Q: What is the target, and where does the binder sit on it?

A: It is a MarR-family DNA-binding transcriptional regulator from Actinomycetes, possibly a single domain of it. The site covers a helix, the loop after it and nearby helical residues. All structures and binding outcomes here are predictions from modelling, not measurements.

Q: The target sequence is: MLDDRPFHAMRLVLREHGIRWQRALPDLTKPQYAVLAALAEATELEQNLLVEAAASTKATLADLLARLEAQGVVERRTEPRDRRRRFVSLTDKGREIYAAARPRADAVSETFLRELEPDDRRELTRLLSLMVDSRGR

The starting 70-residue minibinder is: SAMARVVEAMLESDDDEEIEAFLAGLTDEDKEELRKNIENNWGSDAAARFVAASGDPKELLAFFNDLYLQ

Predicted structure:
Amino acid sequence: MLDDRPFHAMRLVLREHGIRWQRALPDLTKPQYAVLAALAEATELEQNLLVEAAASTKATLADLLARLEAQGVVERRTEPRDRRRRFVSLTDKGREIYAAARPRADAVSETFLRELEPDDRRELTRLLSLMVDSRGR
Amino acid sequence: SAMARVVEAMLESDDDEEIEAFLAGLTDEDKEELRKNIENNWGSDAAARFVAASGDPKELLAFFNDLYLQ
């Protein structure tokens, strides 16, 4: 029955994943982690590029970034000639938080992914990406 | 912490009524600790939803299920 209803199964997986995430990373939400991960790959990123990384709205991302900035995790700057352009970078504290969080975040993922053969993991990722890409056109 | 106890209760039980009974036992001190944590990590809108739900264990369970999906 669940095999015929993929969204019900996804909801069950994500619910338990979220609860286990909270146990493993009580001070860092999943969208905050996604932002840190994106920023770890770059010197700085324009704030608009983080909307997709956080799977969020512009307003929700702005609130999330304000909280991270208040905690000293990120820094923001405004382009002097265009105040609509904001750029975000990790602080040294943010880099340390990300580095400590990454193995714990990976372990939460492995709780679910280790049940899948490697080919099935790749196929799952491919299928989900196909669904996401078909909506983003 | 109060959040850690909520998380453990939800992981260790398959029975919504057992989780609701746990949530009904949260003290005012527990709820203020939770409100601060939720505001700090998910923001003021989430904290307001927590406060609105905190008087009814069924609503509170639904709130935490939704919160952890985010």

What touches what?

A: The binder's first helix lays M3, V7, M10 and L11 against target I19, Q22 and R23. W42, in its third helix, rests on target T29. From its fifth helix, N65, Y68 and L69 cover the target from L14 to Q22, while the backbones of Y68 and terminal Q70 hydrogen-bond to target K30.

Q: Round 1 makes the substitution N41→K in the binder's third helix. What happens?

A: Predicted binding is much stronger. The asparagine only grazes the target. Lysine lies against target P26, L28 and T29, and hydrogen-bonds to Q22 and the backbones of L25, P26 and L28. Its length probably lets it deliver a positive charge to the loop's carbonyl oxygens. Its own backbone also bonds to target R67, and binder W42 gains contact with Q22, though Q70 releases K30. This design becomes the current lead.

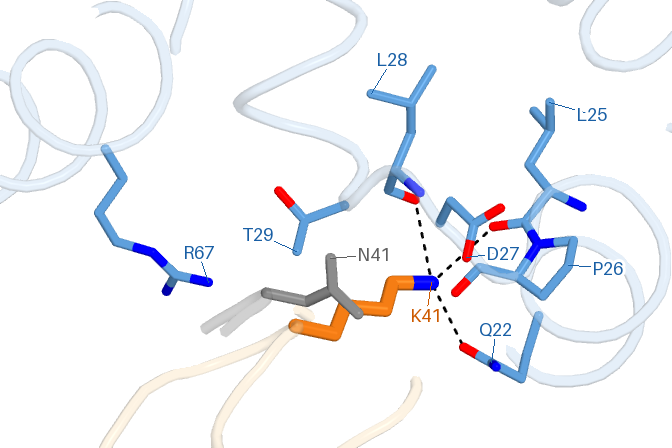
N41→K beside target Q22, L25 to T29 and R67, with the old side chain gray, the new one orange and target residues blue. Dashes in these pictures mark polar contacts in a single prediction; the text follows the consensus of the predictions, so the two can differ.

Q: Round 2 combines V7→K, M10→Q, L11→I and W42→F. How does it fare?

A: It is predicted to bind far more weakly, and no reliable pose emerges. The original first-helix residues cover target I19, R20, Q22 and R23, and W42 touches Q22 and T29. Adding charge and polarity to that greasy face may spoil it, but no single substitution can be blamed. None is kept.

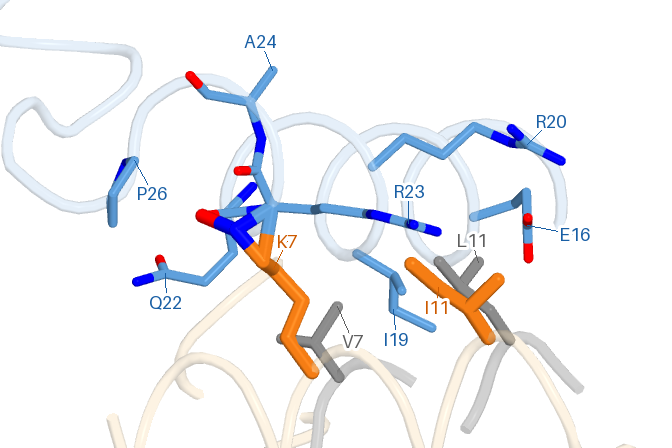
V7→K and L11→I near target I19, R20, Q22 and R23.

Q: And E59→K, in the fifth helix, in round 3?

A: Predicted binding is essentially unchanged. Neither side chain has a lasting target contact, which may be why reversing the charge matters little. The backbones of binder N40 and K41 lose their bonds to target R67 at no evident cost. The current lead keeps E59.

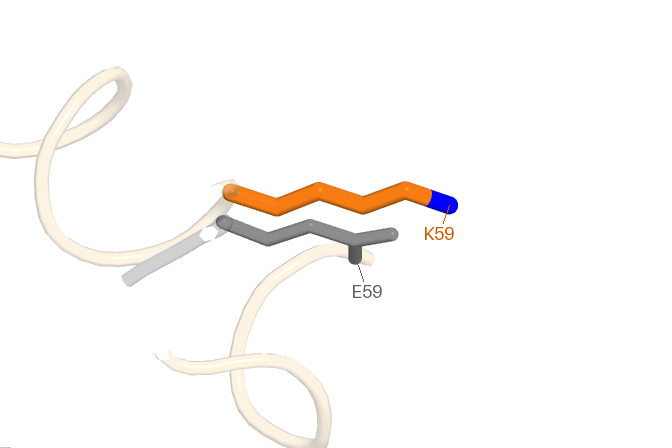
E59→K, with no target residue near enough to draw.

Q: What does N65→R do in round 4?

A: It leaves predicted binding about level. Binder N65 touches and hydrogen-bonds to target R15. Arginine keeps the touch but loses the bond and brings like charges together. Arginines can stack on one another, which might offset the repulsion. The substitution is not adopted here.

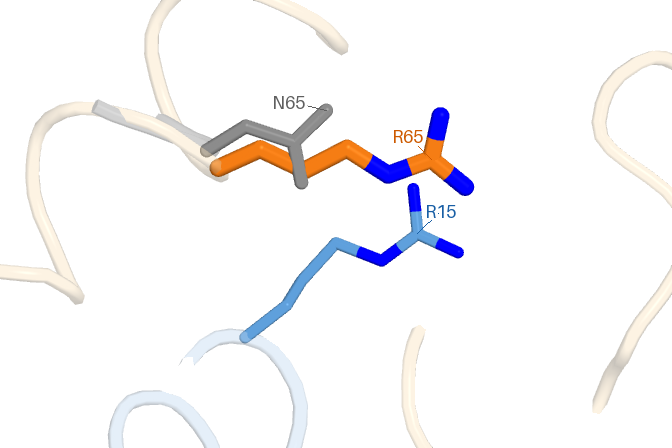
N65→R next to target R15.

Q: Round 5 brings E8→R, N40→S, W42→R and L69→I. What follows?

A: Predicted binding is much weaker, with no trustworthy pose. In the current lead, E8 forms a salt bridge with target R23, the N40 backbone bonds to R67, W42 meets Q22 and T29, and L69 rests on L14. New arginines could be repelled by this arginine-rich site, though the effects cannot be separated. All are discarded.

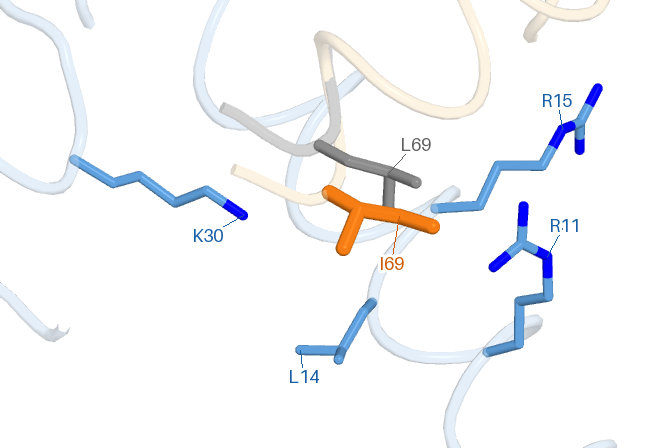
L69→I among target R11, L14, R15 and K30.

Q: Round 6 has G43→D, S54→A, N65→R and Y68→F. What is the result?

A: This design is predicted to bind more tightly. Binder F68 covers target G18, I19 and Q22 as tyrosine does, minus the backbone bond to K30. R65 again sits against target R15. Loop position 43 only skims target R67 before and after, and position 54, in the fourth helix, has no stable contact. Binder W42 leaves Q22 and takes over the backbone bond to R67 from K41.

N65→R alone makes little difference and the others are not isolated, so the credit belongs to the set. All four enter the current lead.

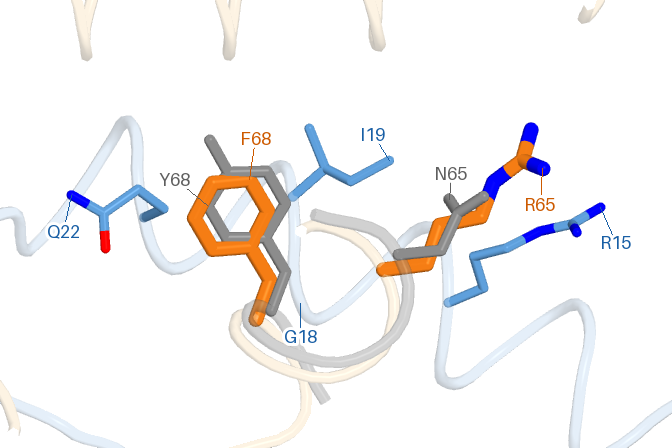
Y68→F and N65→R against target R15, G18, I19 and Q22.

Q: What about A46→K, in the fourth helix, in round 7?

A: Predicted binding is stronger. Neither alanine nor lysine holds a steady contact with the target, so the contacts do not explain the gain. K46 is carried forward in the current lead.

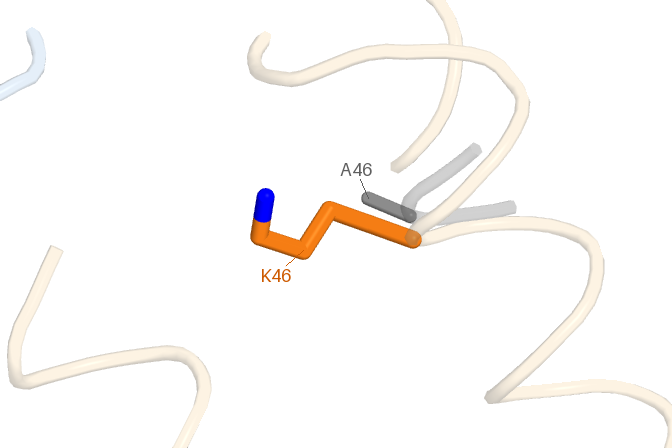
A46→K, with no target residue within drawing range.

Q: Round 8 makes L11→K. How does that turn out?

A: The variant is predicted to bind much more weakly and has no dependable pose. Binder L11 nestles against target I19, R20 and R23. Lysine probably covers the isoleucine less well while placing a positive charge beside two arginines. Leucine stays.

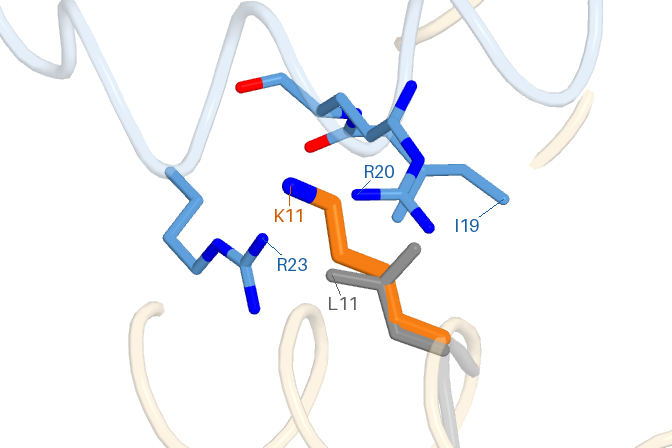
L11→K laid onto the earlier design's pose, near target I19, R20 and R23.

Q: And L69→W in round 9?

A: Predicted binding is far weaker. Like leucine, tryptophan touches target L14, and its backbone adds a hydrogen bond to K30. No lost contact accounts for the drop, though the bulky ring may fit poorly at the end of the binder's helix. L69 is retained.

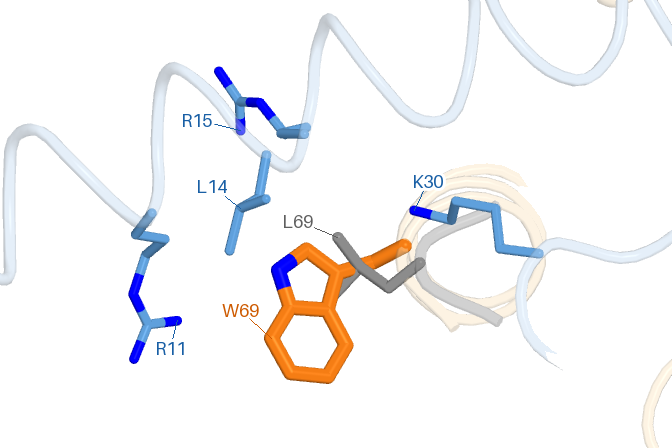
L69→W with target R11, L14, R15 and K30.

Q: Round 10 changes the binder's C-terminal residue, Q70→K. What comes of it?

A: There is no appreciable change in predicted binding. Both residues merely brush target T29, K30 and P31, so a flexible polar side chain here probably remains mostly in water. The current lead keeps glutamine.

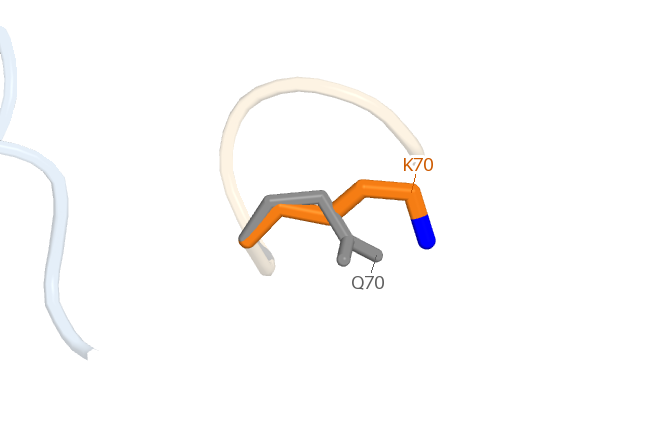
Q70→K, with no target residue close enough to show.

Q: How does F68→L do in round 11?

A: It is predicted to bind far more weakly. Leucine still reaches target I19 and Q22 but loses G18. Having no side chain, glycine leaves a shallow patch on a helix, which a flat ring plausibly fills better. New bonds from the backbones of binder residues 68 and 69 to target K30 do not compensate, and F68 stays.

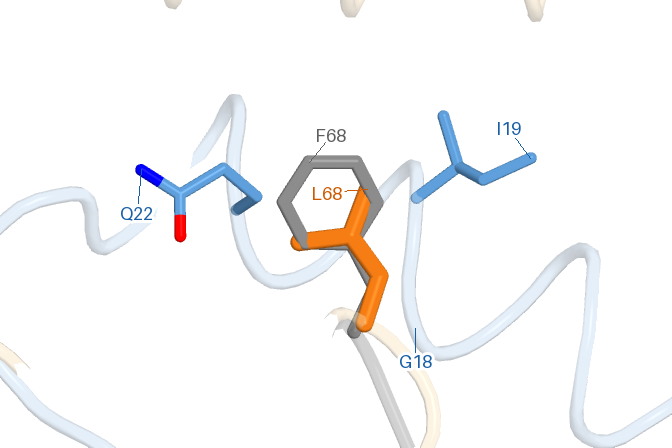
F68→L over target G18, I19 and Q22.

Q: Round 12 is L69→F. What is the outcome?

A: Predicted binding is much weaker. Phenylalanine keeps the contact with target L14, reaches target R11 and bonds through its backbone to K30. Added contacts evidently need not mean a better fit. Taken with tryptophan, this suggests the spot suits leucine's shape better than an aromatic ring. The current lead stands.

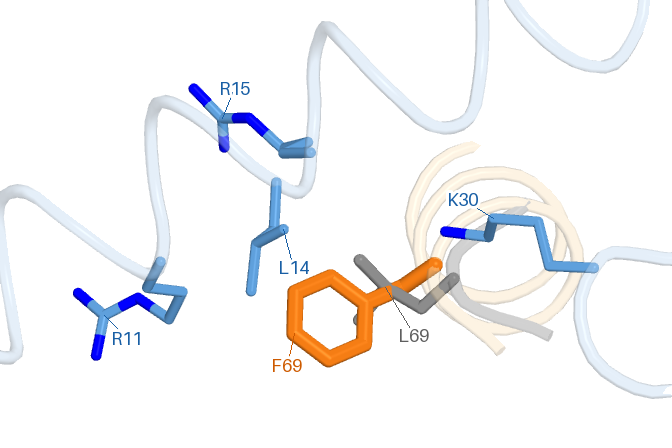
L69→F beside target R11, L14, R15 and K30.

Q: What of F68→H in round 13?

A: That design is predicted to bind much more weakly. Histidine meets the same target residues, G18, I19 and Q22, so the contacts alone give no explanation. Its ring is smaller and more polar, and with the leucine result this suggests the patch prefers a broad, largely nonpolar ring. Phenylalanine remains.

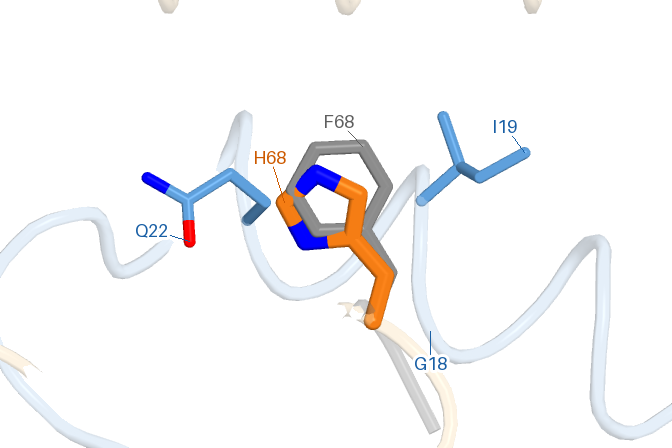
F68→H facing target G18, I19 and Q22.

Q: Round 14 groups M3→K, E8→D, F68→A and L69→K. Where does that land?

A: Predicted binding is far weaker, and the pose is unresolved. The substitutions disturb binder M3 on target Q22, the E8 salt bridge to R23, the F68 ring over G18, I19 and Q22, and L69 on L14. Losing the ring is a reasonable suspect, given the other variants at 68, but its share is unknown. None is adopted.

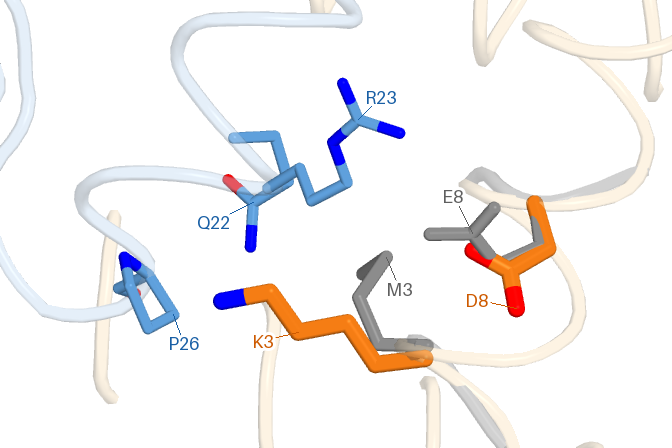
E8→D and M3→K laid onto the earlier design's pose, near target Q22, R23 and P26.

Q: And L11→E in round 15?

A: Predicted binding is weaker. Glutamate still touches target I19 and R23 and forms a salt bridge with R23, but it loses R20, and binder E8 gives up its own bridge to R23. Binder M3 leaves Q22 as W42 returns to it, and K41 loses its bond to the L28 backbone. The acid seems to replace a salt bridge instead of adding one. It costs less than lysine, as the nearby arginines would suggest, but leucine is kept.

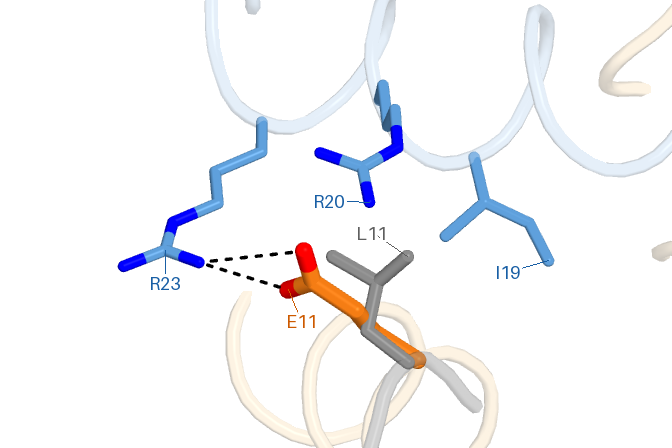
L11→E against target I19, R20 and R23.

Q: What does Q70→F give in round 16?

A: The variant is predicted to bind far more weakly. Where glutamine hardly engages the target, phenylalanine makes a backbone-to-backbone hydrogen bond with K30, while binder K41 loses its bond to the target's L28 backbone. Since lysine is tolerated at 70, perhaps the ring shifts the binder's tail and unsettles the neighboring loop contacts. Q70 stays.

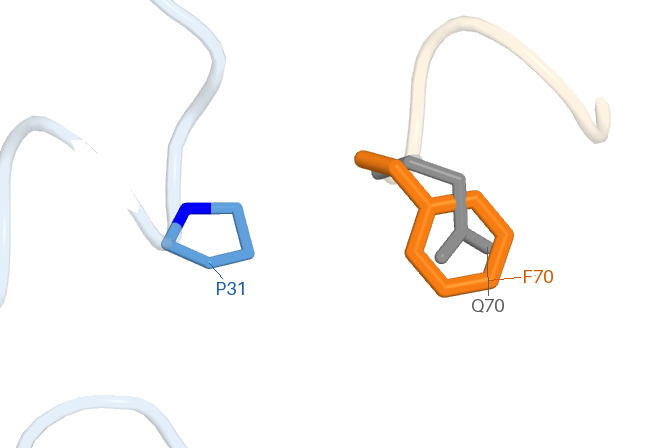
Q70→F near target P31.

Q: Round 17 joins L11→K, K41→Y, R65→Q and L69→V. How does it come out?

A: Predicted binding is much weaker, without a credible pose. The set replaces the binder's K41, which bonds to the target loop, along with L11 on target I19, R20 and R23, R65 on R15, and L69 on L14. L11→K alone produces a similar collapse, so little can be concluded about the other three. The current lead is unchanged.

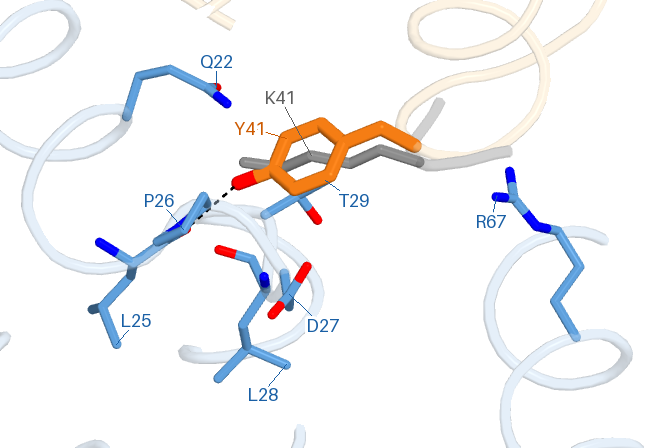
K41→Y beside target Q22, L25 to T29 and R67.

Q: Which design is best overall?

A: The one from round 7, carrying N41→K, G43→D, A46→K, S54→A, N65→R and Y68→F. It is predicted to bind far more tightly than the start, with a confidently modelled interface.

Its sequence is: SAMARVVEAMLESDDDEEIEAFLAGLTDEDKEELRKNIENKWDSDKAARFVAAAGDPKELLAFFRDLFLQ

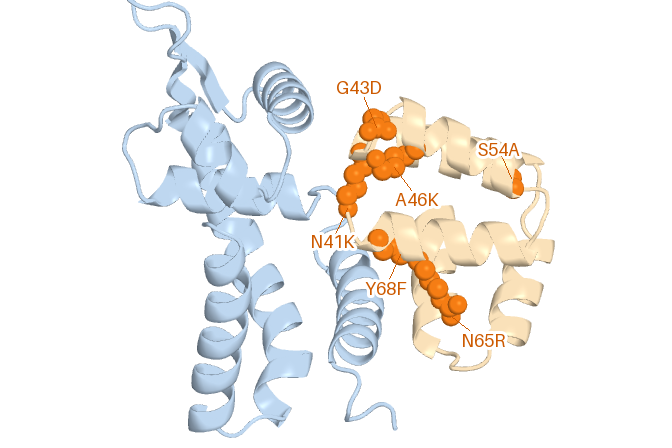
The whole final complex, with the target pale blue, the binder pale orange and side chains that differ from the start as orange spheres.

Q: So what does this target want from a binder?

A: The predictions favor lysine at binder position 41, reaching target Q22 and the backbone of the L25 to L28 loop. They also favor leucine at 11 against target I19, R20 and R23, phenylalanine at 68 over G18, I19 and Q22, and leucine at 69 on L14.

Binder M3, V7 and M10 supply further nonpolar cover, E8 pairs with target R23, and W42 rests on T29, though none is changed alone. Position 65 accepts asparagine or arginine, and 70 glutamine or lysine. Lysine at 46 is favored for reasons the contacts leave open.

The predictions argue against either charge at 11, smaller side chains at 68, and aromatic rings at 69 or 70. Nor do they reward chasing a backbone hydrogen bond to target K30, since every variant that gains one is predicted to bind much more weakly.